# Minibinder variants against phosphocarrier protein HPr

The target is the phosphocarrier protein HPr from Mycoplasmatota.

Target sequence: MKSTVVKIIDPIGIHARPASKIANEASKYKSEITFIIDGRTANAKSLINLMALGAKTNNKIEIQAKGVDEDDAISGIEKVMKEVKLI

Starting binder sequence: DNFSPKNRALVKKVKRDAKAGAVGVVKMGQEYGYSNARIADHLTDFVFEYLKMEYGDDEDLSESLLFRMAKHTGRILLKEVLSQ

Structure prediction before any mutation:
Amino acid sequence: MKSTVVKIIDPIGIHARPASKIANEASKYKSEITFIIDGRTANAKSLINLMALGAKTNNKIEIQAKGVDEDDAISGIEKVMKEVKLI
Amino acid sequence: DNFSPKNRALVKKVKRDAKAGAVGVVKMGQEYGYSNARIADHLTDFVFEYLKMEYGDDEDLSESLLFRMAKHTGRILLKEVLSQ
């Protein structure tokens, strides 16, 4: 298992278009990918789960990846989040 | 409404499946002090992104049709979540 912690800097938080890009990227990996805030979790491959998480600006999110490509999964998700300026 | 019976059934399915995400959108908008109209716009964006992911490759469902479905579904979801 590999994990990292990121901080949301987008003034809205995780909204529809960034969430869609995260879900699409996460779906490329075989690893299970979980976003965690304050004990609440979301499957990063699910747009619905990501939106239900309710991540807001300044929230810290732990991203966990568990699987054969977990290193690539963490790197890819982080890159997409930076590209859409969510972090 | 001007949806076919097939498209009305799809709207009903999407409304059911997307409700947990809609709760998140409404809660966040309320915490930011957004008007209900602004929250409805965010719900439309959410449902539209969902529909594009699930049905964007379906040749029978144009992007303009998906957007009309998203706007309709988002308004229903707003009313449902606010009535909880």

All structures here, and all verdicts on whether a mutation strengthens, weakens or preserves binding, are computed rather than measured.

## Trial 1: F46Y

The sequence containing F46Y is predicted to bind far more loosely than the starting binder, which remains the parent sequence (the best so far). On binder helix 2, F46 sits against the target's L47, I48 and M51. Tyrosine adds a hydroxyl that this hydrophobic patch probably cannot accommodate, and the variant has no reliably modelled complex.

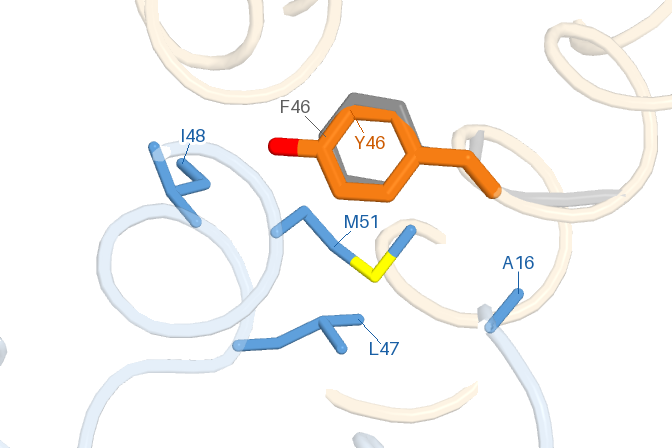
F46Y overlaid on the parent's pose near target A16, L47, I48 and M51, with the old side chain gray, the new one orange and target residues blue. Throughout, dashed lines are the polar contacts of just the one model drawn; the text follows the consensus of the predictions, so the two can differ.

## Trial 2: E49R

Predicted binding strength for the E49R variant is far lower than for the parent sequence. E49, on binder helix 2, lies against target A16, R17 and S20 and hydrogen-bonds to S20. The variant cannot be placed with confidence, plausibly because arginine brings a longer, positive side chain next to the target's positive R17.

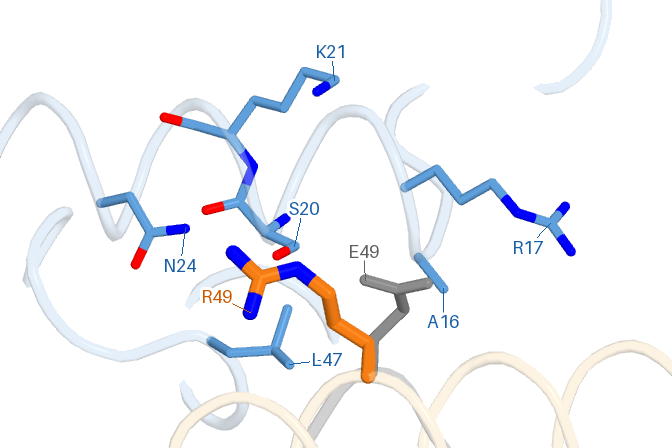
E49R overlaid on the parent's pose, with target A16, R17, S20, K21, N24 and L47.

## Trial 3: H42F

With H42F, interaction with the target is expected to be strongly disfavoured. H42, on binder helix 2, only grazes target I12, and the variant has no dependable docked position. Histidine's polarity may matter, but so slight a contact does not explain the loss.

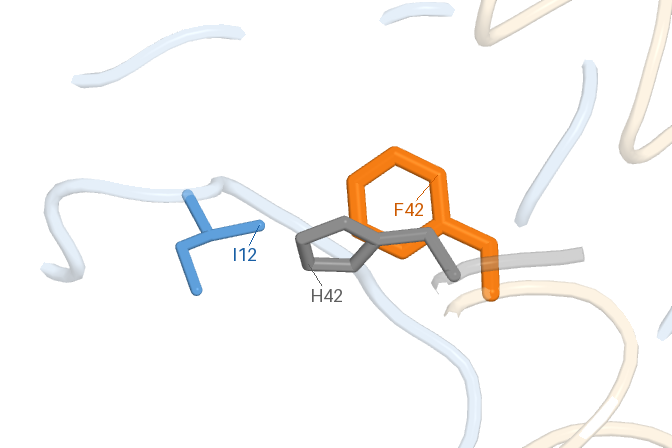
H42F beside target I12.

## Trial 4: Y32R

The sequence containing Y32R is computed to bind more loosely than the parent sequence. Y32, on binder helix 1, hydrogen-bonds to the backbone of target I12 and T57 and rests against I12 and K56. Arginine still touches I12, but bonds to the target's P11 backbone instead and loses the K56 contact. The rigid, uncharged ring probably suits these loops better.

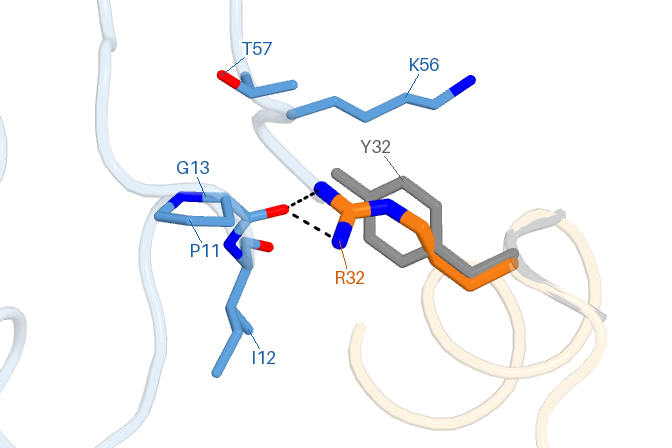
Y32R among target P11, I12, G13, K56 and T57.

## Trial 5: V25M

Modelled binding strength for V25M is far below that of the parent sequence. V25, on binder helix 1, just brushes target M51. No convincing complex emerges with methionine, suggesting that this light contact leaves no room for a longer side chain.

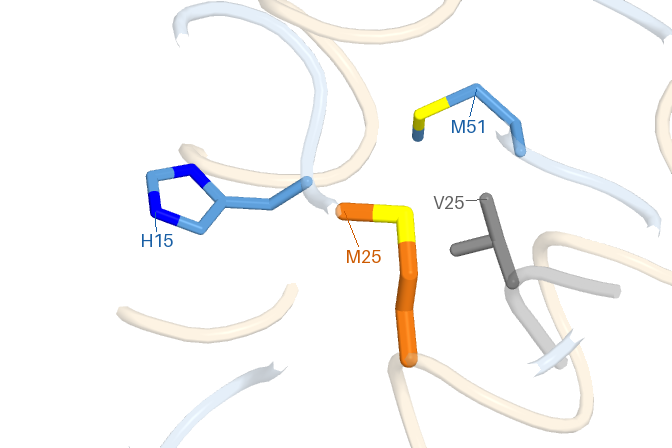
V25M near target H15 and M51.

## Trial 6: G24I

In the G24I variant, interaction with the target is predicted to be heavily disfavoured. G24, on binder helix 1, makes marginal contact with target M51 and A52. Glycine probably lets the helix approach more closely than branched isoleucine can, although the variant's placement is too uncertain to confirm this.

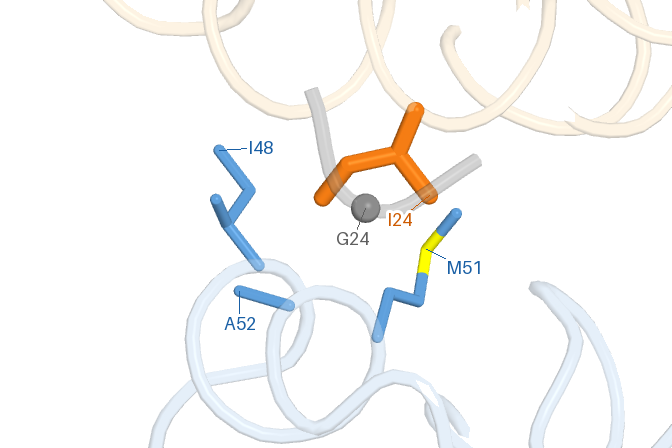
G24I with target I48, M51 and A52.

## Trial 7: E31D

The sequence containing E31D is predicted to bind far more tightly and becomes the parent sequence. At this position on binder helix 1, both glutamate and aspartate form a salt bridge with target K56. Aspartate is one methylene shorter and may hold its charge in place with less flexibility, but the contacts alone do not account for so large a gain.

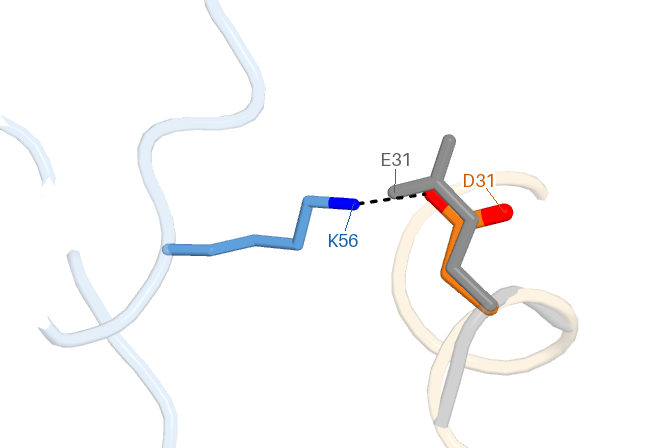
E31D beside target K56.

## Trial 8: G21Y

Computed binding strength for G21Y is far lower than for the parent sequence, which now carries D31. G21, on binder helix 1, lightly touches target I48, M51 and A52. The variant has no trustworthy bound arrangement, probably because an aromatic ring cannot fit between the helices.

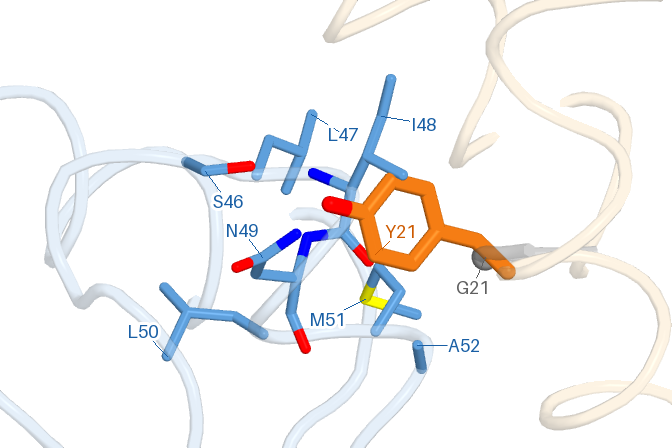
G21Y overlaid on the parent's pose, with target S46, L47, I48, N49, L50, M51 and A52.

## Trial 9: G21V

With G21V, interaction is expected to be strongly disfavoured. Valine presses against target I48, M51 and A52, which glycine only skims, and binder D45 gains a salt bridge with target R17. However, binder M28 loses contact with target K56, while binder Y32 gives up its packing and backbone hydrogen bond at target I12 and bonds to the P11 backbone. The added bulk appears to shift the binder at the expense of its hold on the target's loops.

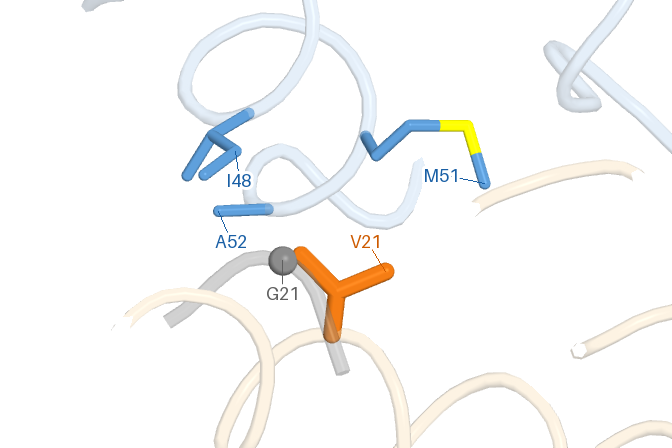
G21V with target I48, M51 and A52.

## Trial 10: G21K

The sequence containing G21K is predicted to bind far more loosely than the parent sequence, and its position on the target is unresolved. Lysine puts a long, charged side chain where glycine approaches the target's nonpolar I48, M51 and A52. Since tyrosine and valine also fare badly, size is the likeliest shared cause.

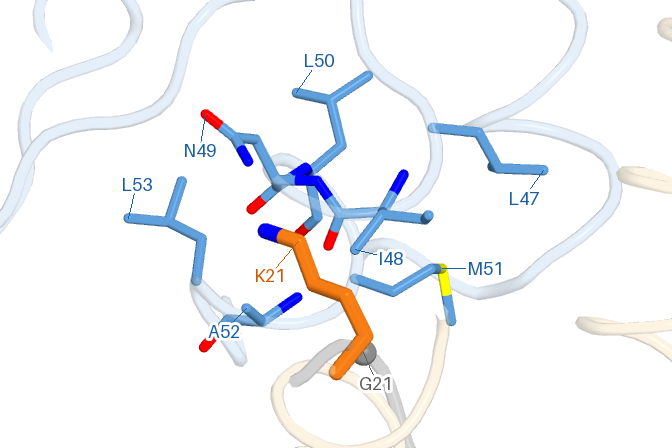
G21K overlaid on the parent's pose, with target L47, I48, N49, L50, M51, A52 and L53.

## Trial 11: D31H

Predicted binding strength for D31H is far lower than for the parent sequence. Histidine lacks the negative charge with which binder D31 pairs with target K56, and the variant yields no reliable complex. Together with E31D, this suggests that the position needs an acid, preferably a short one.

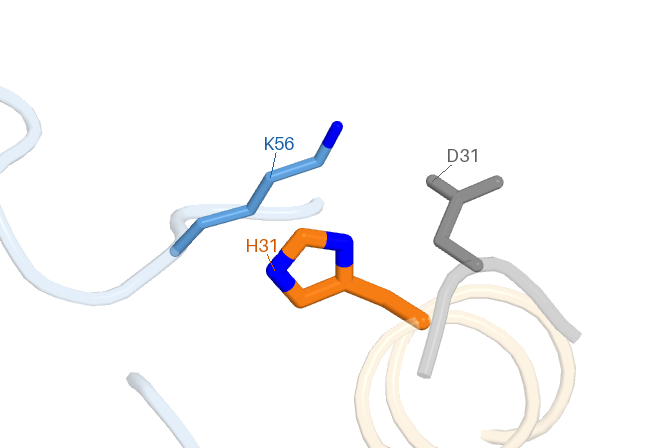
D31H beside target K56.

## Trial 12: Y34W

With Y34W, interaction is predicted to be favoured, and the mutation joins E31D in the parent sequence. Y34, in a binder loop, scarcely reaches target I12, whereas tryptophan settles against it. Binder M28 loses its own contact with I12, but the larger ring probably covers this hydrophobic side chain well enough to outweigh that.

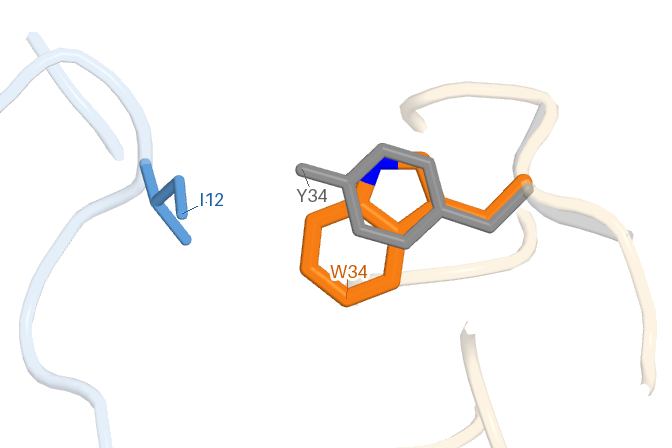
Y34W beside target I12.

## Trial 13: Y32R

The sequence containing Y32R, now alongside D31 and W34, is computed to bind more loosely than the parent sequence. Arginine again trades backbone hydrogen bonds at target I12 and T57 for bonding to P11, and stays against I12 but not K56. Binder M28 also loses contact with target G54. The preference for tyrosine seems to hold in both backgrounds.

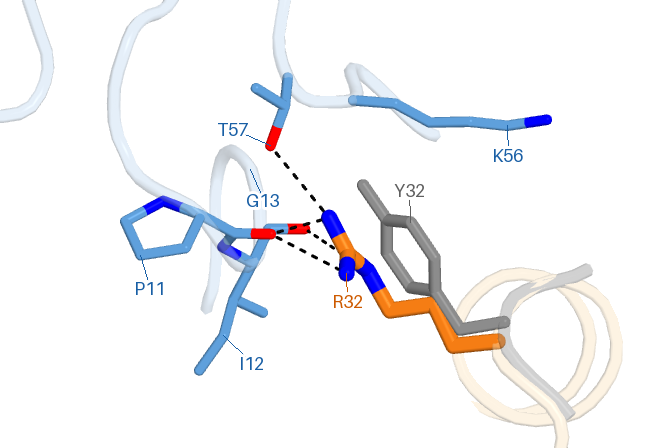
Y32R with target P11, I12, G13, K56 and T57.

## Trial 14: T44I

Modelled binding strength for T44I is about level with the parent sequence, so the mutation is not kept. Neither threonine nor isoleucine at this site on binder helix 2 makes lasting contact with the target, which probably explains why losing the hydroxyl matters little.

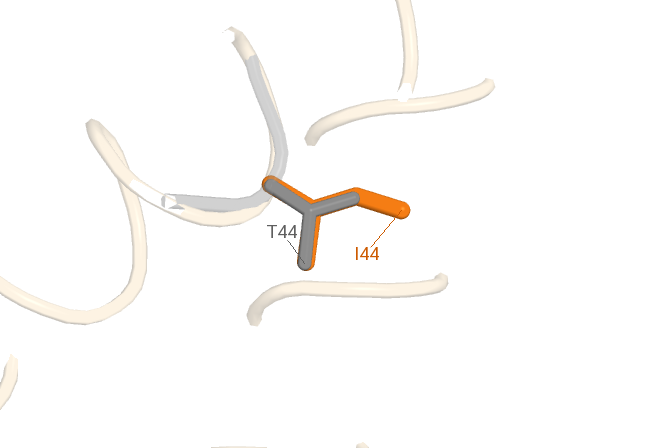
T44I, with no target residue close enough to be drawn.

## Trial 15: Y50M

With Y50M, interaction is expected to be essentially unaffected, and the parent sequence keeps tyrosine. Y50, on binder helix 2, leans on target I48, while methionine reaches both L47 and I48. Either side chain appears to supply enough nonpolar surface, and the added contact brings no clear benefit.

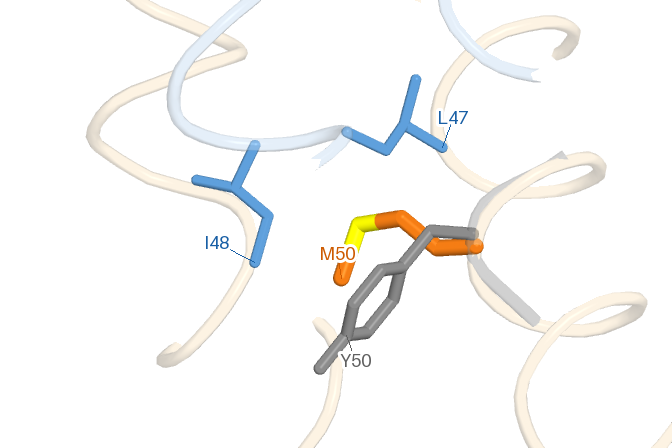
Y50M with target L47 and I48.

## Trial 16: M69L

The sequence containing M69L is predicted to bind about as tightly as the parent sequence and is not carried forward. Position 69 is on binder helix 3, where neither residue consistently touches the target. This conservative hydrophobic swap probably leaves the binding face undisturbed.

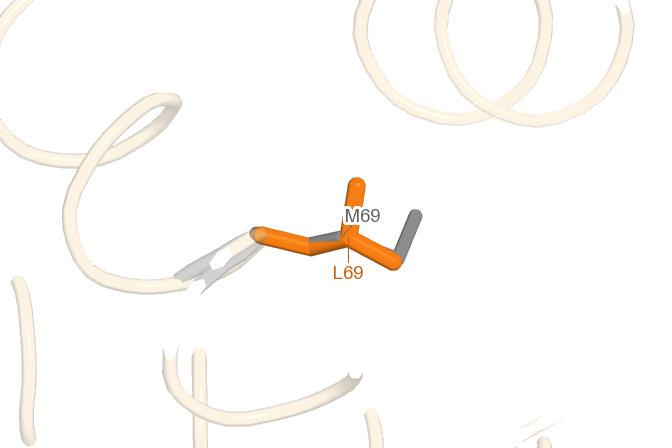
M69L, with no target residue near enough to show.

## Trial 17: A20L

Computed binding strength for A20L roughly matches that of the parent sequence, which is retained. A20, on binder helix 1, grazes target I48 and A52, while leucine makes fuller contact with A52 alone. Unlike neighbouring binder position 21, this site seems to have room for bulk, though it gains little from it.

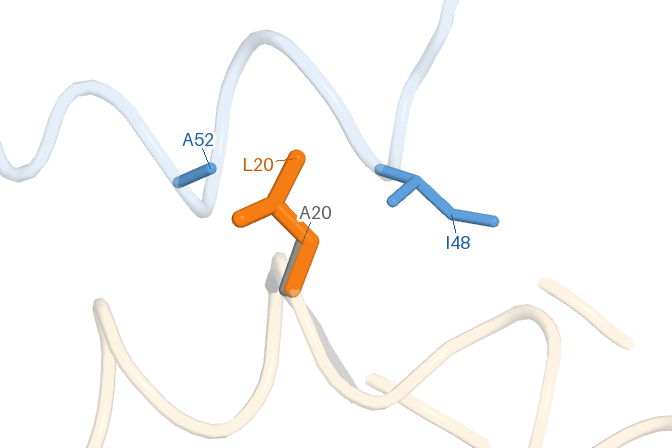
A20L with target I48 and A52.

## Best design overall

The best design carries E31D and Y34W. It is predicted to bind far more tightly than the starting binder, and its interface is modelled with confidence.

Final binder sequence: DNFSPKNRALVKKVKRDAKAGAVGVVKMGQDYGWSNARIADHLTDFVFEYLKMEYGDDEDLSESLLFRMAKHTGRILLKEVLSQ

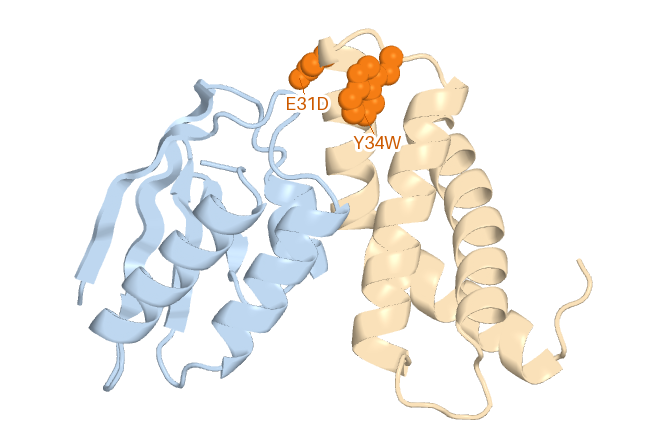
The whole final complex, with the target pale blue, the binder pale orange and the side chains changed by E31D and Y34W as orange spheres.

## What HPr wants from a binder

At the target's loops, the predictions favour a short acid at binder position 31 to pair with K56, tyrosine at 32 to hydrogen-bond to the I12 and T57 backbone, and tryptophan at 34 to cover I12. Binder M28 rests against target G54, but is not varied.

Along the target's helices, they favour phenylalanine at binder position 46 against L47, I48 and M51, and glutamate at 49 beside R17 and S20. Position 50 accepts tyrosine or methionine against target I48. Binder M53, also not varied, covers target S20, A23 and L47.

The predictions also favour keeping binder G21, G24 and V25 small where helix 1 approaches target M51, and retaining binder H42. The changes to avoid are added bulk at those small residues, phenylalanine at 42, a hydroxyl at 46, arginine at 32 or 49, and loss of the negative charge at 31. Binder positions 20, 44 and 69 tolerate the mutations tried, with no clear predicted gain.